Scientist: The target is PurS, a subunit of phosphoribosylformylglycinamidine synthase from Thermotoga maritima.

Its sequence is: MPLFKFAIDVQYRSNVRDPRGETIERVLREEKGLPVKKLRLGKSIHLEVEAENKEKAYEIVKKACEELLVNPVVEEYEVREL

The starting nanobody is: QVQLVESGGGMVQPGGSLRLSCAASGFLVIFAKMSWVRRAPGKGPEWVSTISGASSYIYYADSVKGRFTISRDNAKNTLYLQMNSLKPEDTALYYCARPILGTDDIDEFTHWGQGTQVTVSS

Computed backbone of the complex, before any changes:
């Protein structure tokens, strides 16, 4: 069965505050003197999928994201084929 | 590697319709947050519409709401903008673009196509 490789990038939606990112940004600016702005944390998930073809692999990735990997209330995601 | 190629622009009369296409390569449109942006002659970029990954939300600028529809076709890895009831002020170079995930700030969009010209004139 073929293997398909993906990266899933997950971030808070644009209108959702990221308190951890805001704290890191403040420390970088105030304690390290680095002029950084708009710092937001996210996660990158790499995985391989066993599927008959690429279309079936897409369905599996979408289901994994919707059922566990991504909180649709506050997060958004995108998938890159590797 | 990431490429965006717009097409479907042209000249139309006021009240007319056009459908723009954005063929994407190097990533999966179905899972991507994508936007349409336009630049009128001598003006800066104006955000038009955004569709989220898996189409969980869709937004439009007030100036086009009710007249334009953003969509995508998974099989063709293509983003669309259906433009109806076109007005002279819609005349612009139209781009598809990739926002940075987690922000809608147009200054932060990472990839742009070369654009397709739409001209609305009598």

All structures and binding outcomes here are computed by a model, not measured.

The first round is G53->A in the binder's CDR2, numbering each chain sequentially. What happens?

Colleague: The starting design has no reliable pose, so the glycine's contacts are unknown. The substitution is predicted to boost binding, and this design becomes the reference, the one to build on and compare against. A53 rests on target Y77, so its methyl group may provide a foothold.

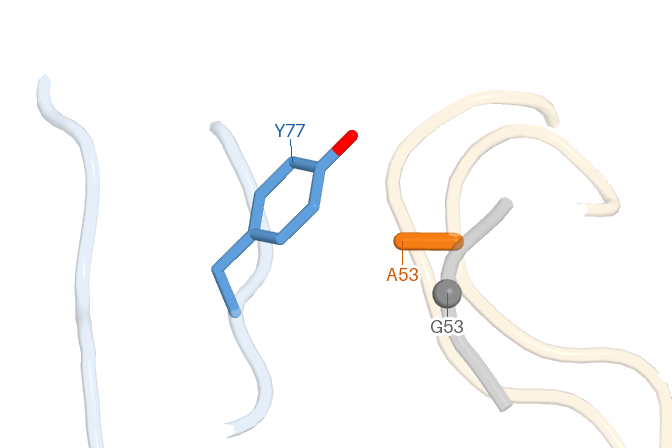
G53->A beside target Y77, with the old side chain gray, the new one orange and target residues blue. Each close-up shows one of several predicted models, with close polar atoms joined by dashes; the discussion ignores those that don't recur across predictions.

Scientist: What about K33->Y with G102->L? Binder K33 forms a salt bridge with target E76, and the G102 backbone hydrogen-bonds to that same glutamate.

Colleague: Predicted binding is reduced, and the reference stays. The model cannot place this variant confidently. Tyrosine removes the positive charge and leucine may crowd CDR3, so either could be responsible.

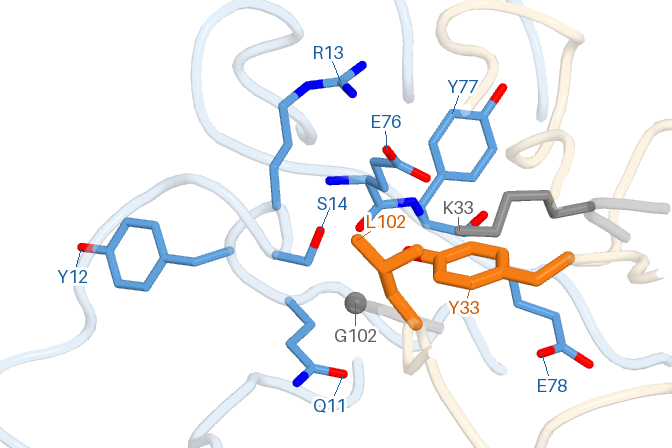
K33->Y and G102->L near target Q11 to S14 and E76 to E78.

Scientist: Next come A32->S and Y57->R. Binder A32 grazes target E78, while Y57 lies against target R13.

Colleague: The pair is favored by the calculation and carried forward. S32 still only grazes E78. R57 lies against R13 despite their like charges and hydrogen-bonds to the backbone of target P72, a bond that may explain the gain.

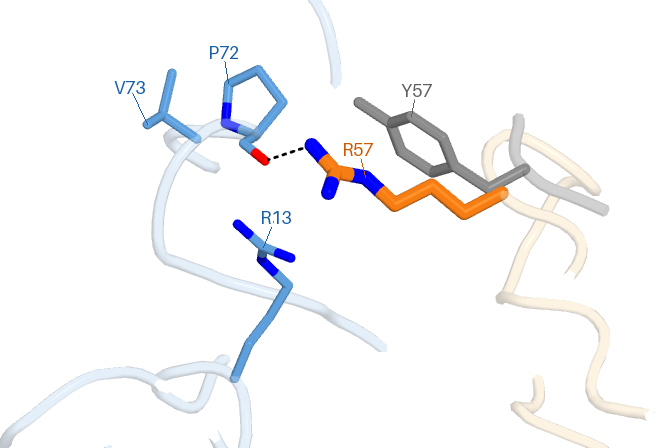
Y57->R with target R13, P72 and V73.

Scientist: And F31->V with L101->N? Binder F31 contacts target Y58 and V79, pairing backbones with V79. L101 covers target strand residues D9 to Q11 and E76 to E78.

Colleague: Predicted binding is greatly reduced, so neither is kept. No dependable pose remains. Shrinking one hydrophobic side chain and making the other polar probably strips away important packing.

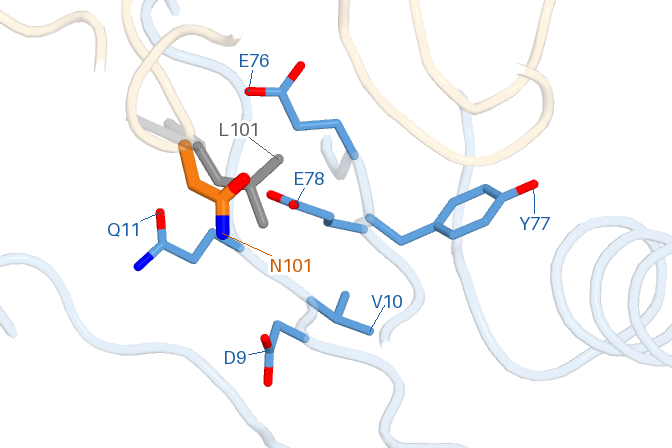
L101->N among target D9 to Q11 and E76 to E78.

Scientist: What do L28->N and I30->E do in CDR1? L28 touches target Y58 and E81, and I30 has no consistent partner.

Colleague: They are predicted to boost binding, and both enter the reference. N28 retains the Y58 contact, E30 just reaches target K62, and binder F31 now meets K62 too. An acid near that helix lysine plausibly helps, although the two substitutions are not separated.

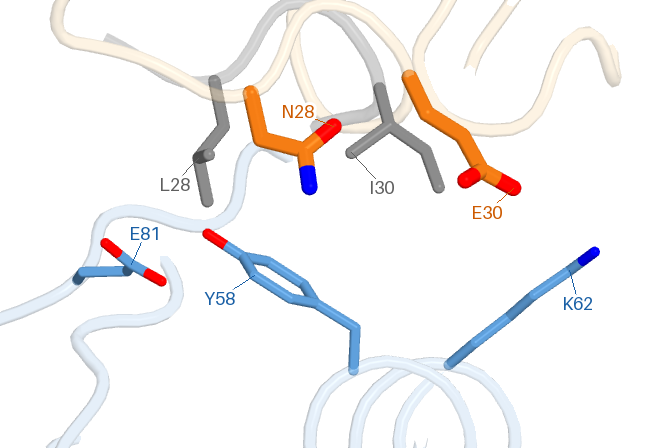
L28->N and I30->E with target Y58, K62 and E81.

Scientist: How about N28->L with K33->R? Binder N28 sits against target Y58, and K33 pairs with target E76.

Colleague: This variant is far less likely to bind, by the model, and is dropped. Its pose is uncertain. An earlier reference held a pose with L28, so suspicion falls on arginine, whose bulkier tip may not fit despite keeping the charge.

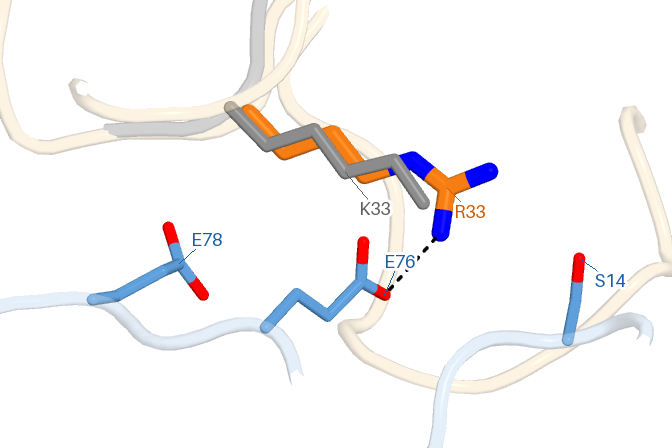
K33->R near target S14, E76 and E78.

Scientist: Then F31->I and T103->L? Binder F31 now contacts target Y58, K62 and V79, while T103 skims target S14 and E76.

Colleague: They are strongly disfavored by the calculation, and the reference stands. No convincing pose emerges. Branched isoleucine may be a poor stand-in for a flat ring, or leucine may disturb CDR3.

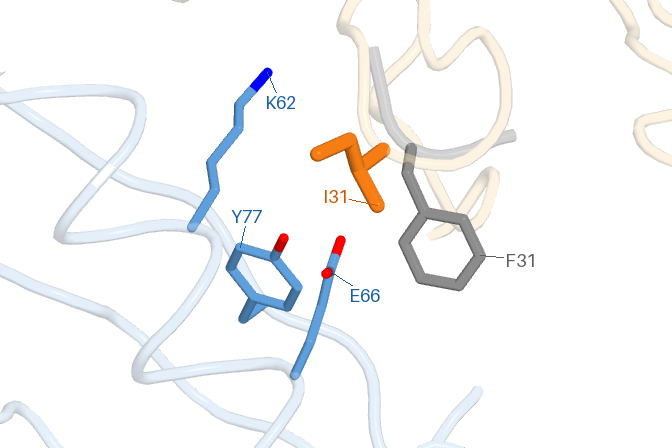
F31->I, with the old binder laid onto the new pose, near target K62, E66 and Y77.

Scientist: What follows from R57->D with G102->N? Binder R57 engages target R13 and P72, and the G102 backbone bonds to target E76.

Colleague: Predicted binding falls sharply, so both are discarded. The model finds no trustworthy placement. Aspartate would complement the charge of R13, but its side chain cannot donate a hydrogen bond to P72. Position 102 may also lack room for a side chain.

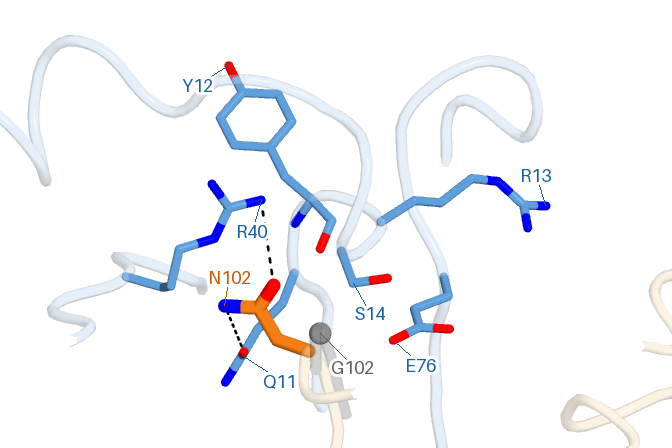
G102->N near target Q11 to S14, R40 and E76.

Scientist: Next are S52->Q and A54->G in CDR2. S52 has no stable contact, and A54 leans on target K62.

Colleague: Predicted binding is improved, making this the reference. Q52 touches and hydrogen-bonds to target E76, the G54 backbone bonds to K62, and binder E30 gains a salt bridge with K62. Glutamine probably supplies reach, while glycine may let the loop come closer.

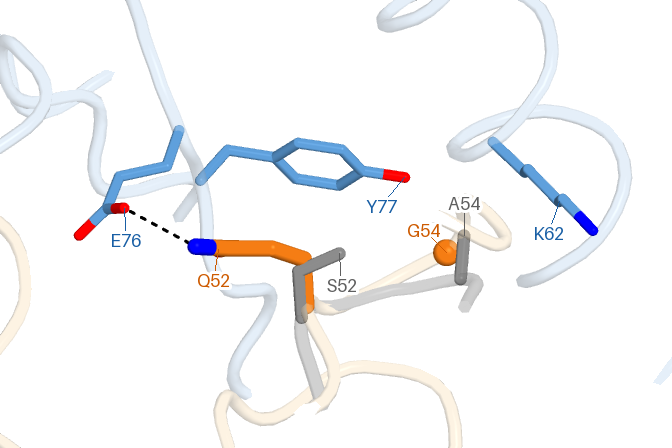
S52->Q and A54->G with target K62, E76 and Y77.

Scientist: And S56->G alone? That binder serine makes no lasting contact with the target.

Colleague: The design is more likely to bind, by the model, so G56 is kept. It has no steady partner either, but binder S55 now hydrogen-bonds to target E66 through backbone and side chain, and F31 reaches target Y77. Binder R98 loses its salt bridge with target E78. Glycine may permit a turn that positions its neighbor better.

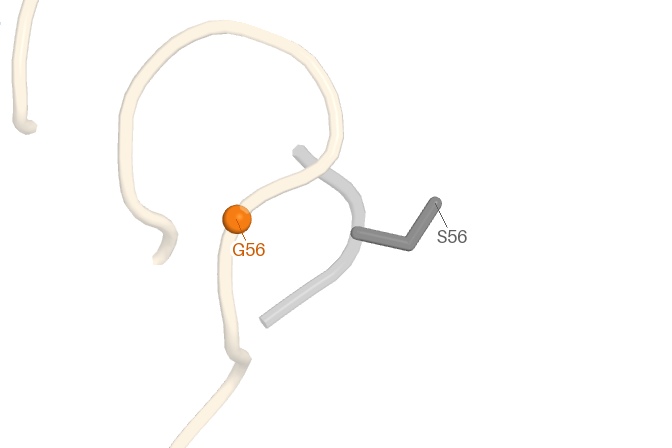
S56->G, with the old binder laid onto the new pose and no target residue close enough to draw.

Scientist: What about A53->S? In this reference, binder A53 only brushes target Y77.

Colleague: Predicted binding is essentially unchanged, so alanine stays. Serine sits against Y77 and hydrogen-bonds to its backbone. The cost of taking a hydroxyl out of water may cancel that gain.

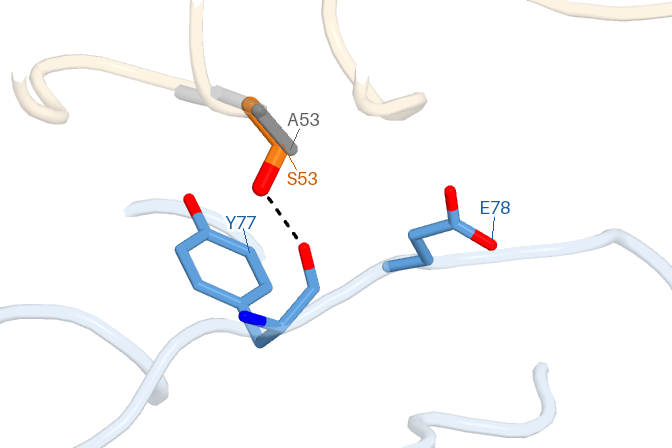
A53->S beside target Y77 and E78.

Scientist: How does F31->V fare alone? The binder's ring contacts target Y58, K62, Y77 and V79.

Colleague: It is predicted to diminish binding, and F31 remains. Valine retains Y58 and V79, including the backbone bond, but loses K62 and Y77, and binder L101 slips off target V10. Neighboring binder residues gain contacts, apparently too little to replace the ring.

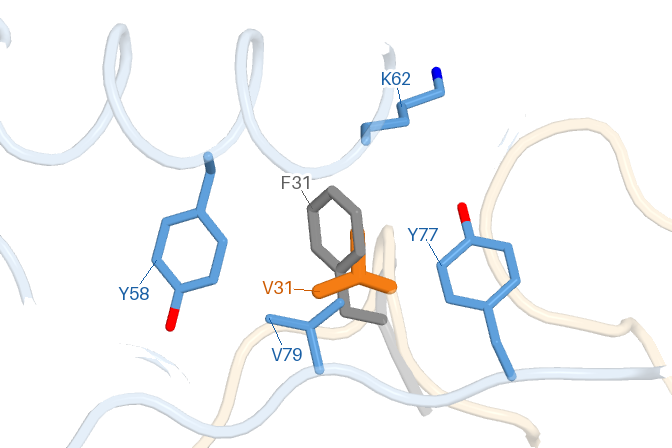
F31->V among target Y58, K62, Y77 and V79.

Scientist: And N28->S with R57->Y? Binder N28 touches target Y58, while R57 lies along target R13 and bonds to the P72 backbone.

Colleague: The calculation strongly disfavors them, and the reference holds. S28 loses Y58. Y57 touches P72 but has neither the hydrogen bond nor the R13 contact. Despite some gains elsewhere, binder F31 lets go of target Y77, and K33 and L101 lose contacts with target E78, suggesting that the whole interface shifts.

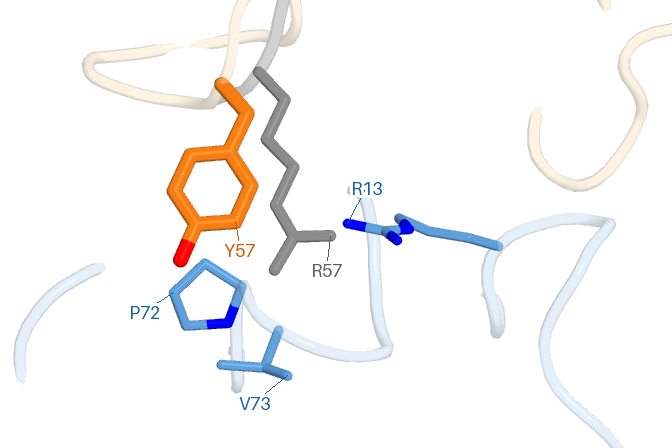
R57->Y with target R13, P72 and V73.

Scientist: What of D105->E in CDR3? The aspartate makes glancing contact with target K38.

Colleague: Predicted binding is about the same, so D105 stays. Glutamate finds no regular partner, and binder D104 loses its hydrogen bond to target S14. This edge of the interface seems to contribute little.

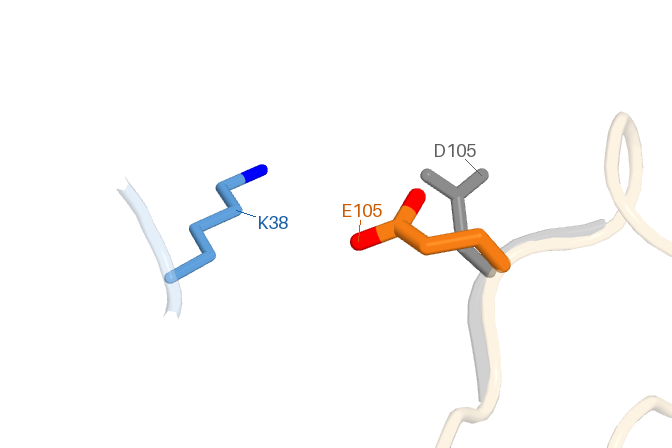
D105->E near target K38.

Scientist: Then F31->A, replacing the binder's ring between target Y58, K62, Y77 and V79?

Colleague: That is predicted to diminish binding greatly and is not kept. Like valine, alanine preserves Y58, V79 and the backbone bond while losing K62 and Y77. Binder N28 also leaves Y58, and E30 moves against it, near the like-charged target E59. The decline from phenylalanine to valine to alanine suggests that filling this space matters.

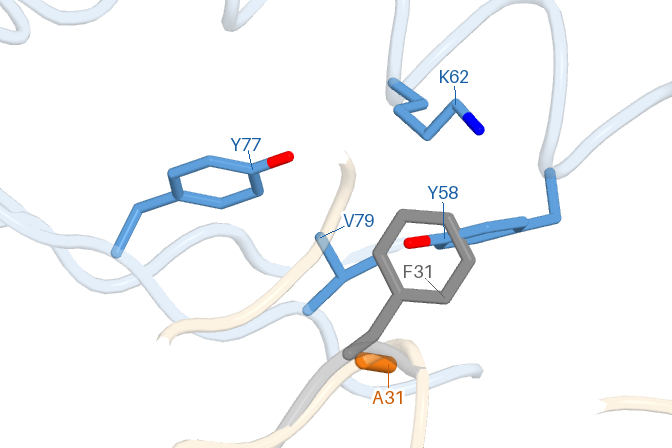
F31->A among target Y58, K62, Y77 and V79.

Scientist: How about N28->I with S55->N? Binder N28 rests on target Y58, and S55 bonds to target E66 through backbone and side chain.

Colleague: Predicted binding is reduced, leaving the reference as it is. I28 still meets Y58, and N55 hydrogen-bonds to target K62 and E66. However, the backbone bond to E66 disappears, and target Y77 gains contact with binder A53 while losing F31. The smaller serine may seat the loop better, though I28 could share the blame.

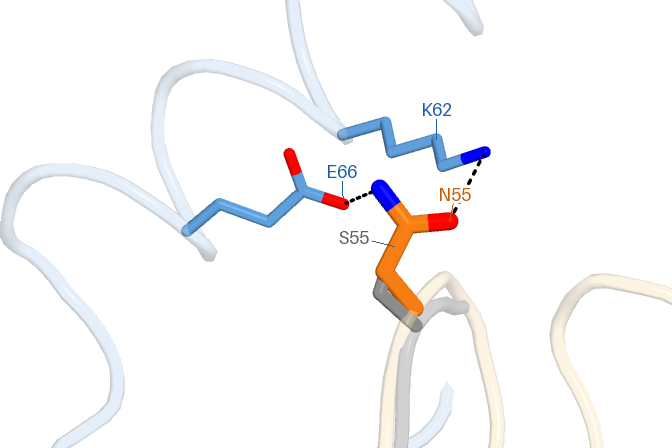
S55->N with target K62 and E66.

Scientist: What do E30->R and S32->K do? Binder E30 has a salt bridge with target K62, and S32 lightly touches target E78.

Colleague: The variant is much less likely to bind, by the model, and is set aside. Yet R30 forms salt bridges with target E55 and E59 and lies on Y58, while K32 pairs with E78 and bonds to the target V79 backbone. Losing the K62 bridge and binder N28's contact with Y58 may matter, but the contacts do not readily explain so large a drop.

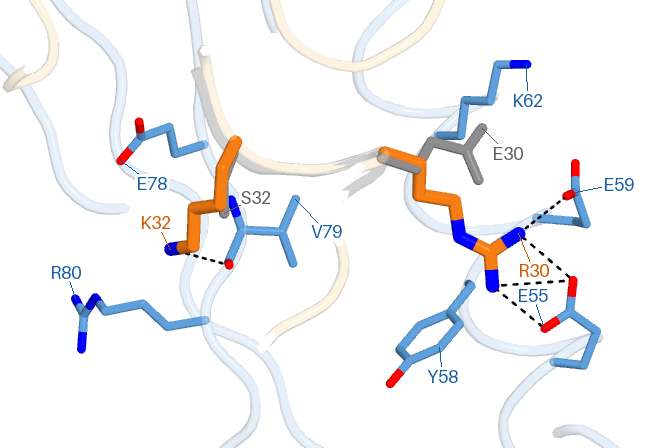
E30->R and S32->K with target E55, Y58, E59, K62, E78 and V79.

Scientist: And N28->Q, where the binder's asparagine lies against target Y58?

Colleague: It is disfavored by the calculation, so N28 stays. Glutamine hardly touches Y58, binder F31 loses target Y77, and K33 loses its backbone bond to target E78, although R98 regains its salt bridge there. The extra length may nudge CDR1 out of place.

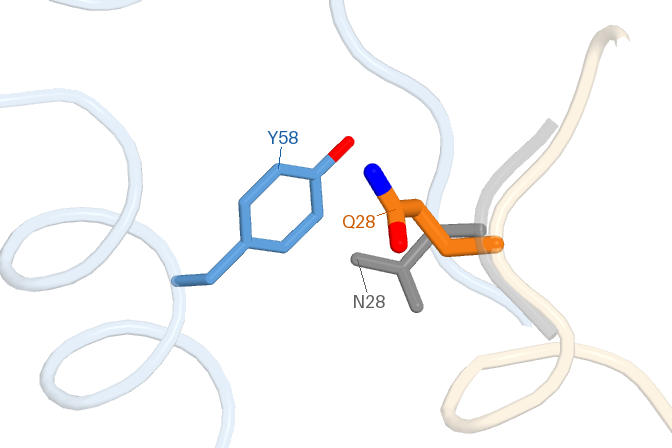
N28->Q beside target Y58.

Scientist: Which design comes out best overall?

Colleague: The reference from round ten, whose predicted binding is far better than the start's and whose interface is confidently modelled. It carries L28->N, I30->E, A32->S, S52->Q, G53->A, A54->G, S56->G and Y57->R.

Its sequence is: QVQLVESGGGMVQPGGSLRLSCAASGFNVEFSKMSWVRRAPGKGPEWVSTIQAGSGRIYYADSVKGRFTISRDNAKNTLYLQMNSLKPEDTALYYCARPILGTDDIDEFTHWGQGTQVTVSS

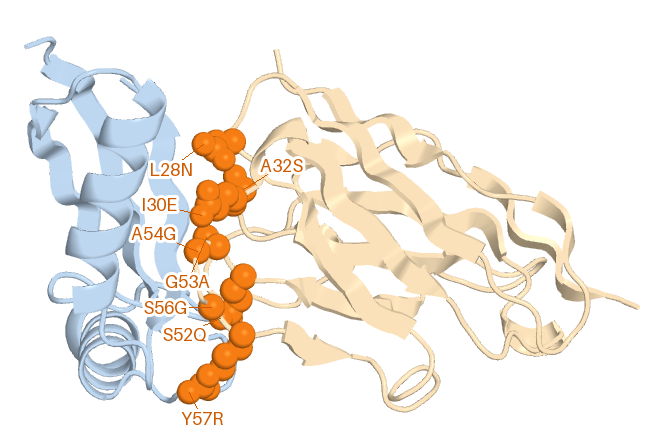
The whole final complex, with the target pale blue, the binder pale orange and side chains that differ from the start as orange spheres.

Scientist: So what does this target want from a binder?

Colleague: The predictions favor hydrophobic anchors surrounded by well-fitted polar contacts. The clearest case is binder F31, whose large ring spans target Y58, K62, Y77 and V79. L101 appears to be another anchor across the target's strands, though it is never changed alone. Target E76 is met by the positive charge of K33, the amide of Q52 and the backbone of G102.

Along the target helix, the favored binder offers a short amide at 28 for Y58, an acid at 30 for K62 and a serine at 55 for E66, with alanine or serine at 53 and glycines at 54 and 56. Arginine at 57 reaches the backbone of target P72.

The predictions argue against shrinking F31 or lengthening N28 to glutamine. With less certainty, because the substitutions come in pairs, they also discourage a polar residue at 101, added bulk at 33, 55 or 102, replacing R57, and positive charges at 30 and 32. Extra hydrogen bonds or salt bridges do not by themselves ensure better predicted binding.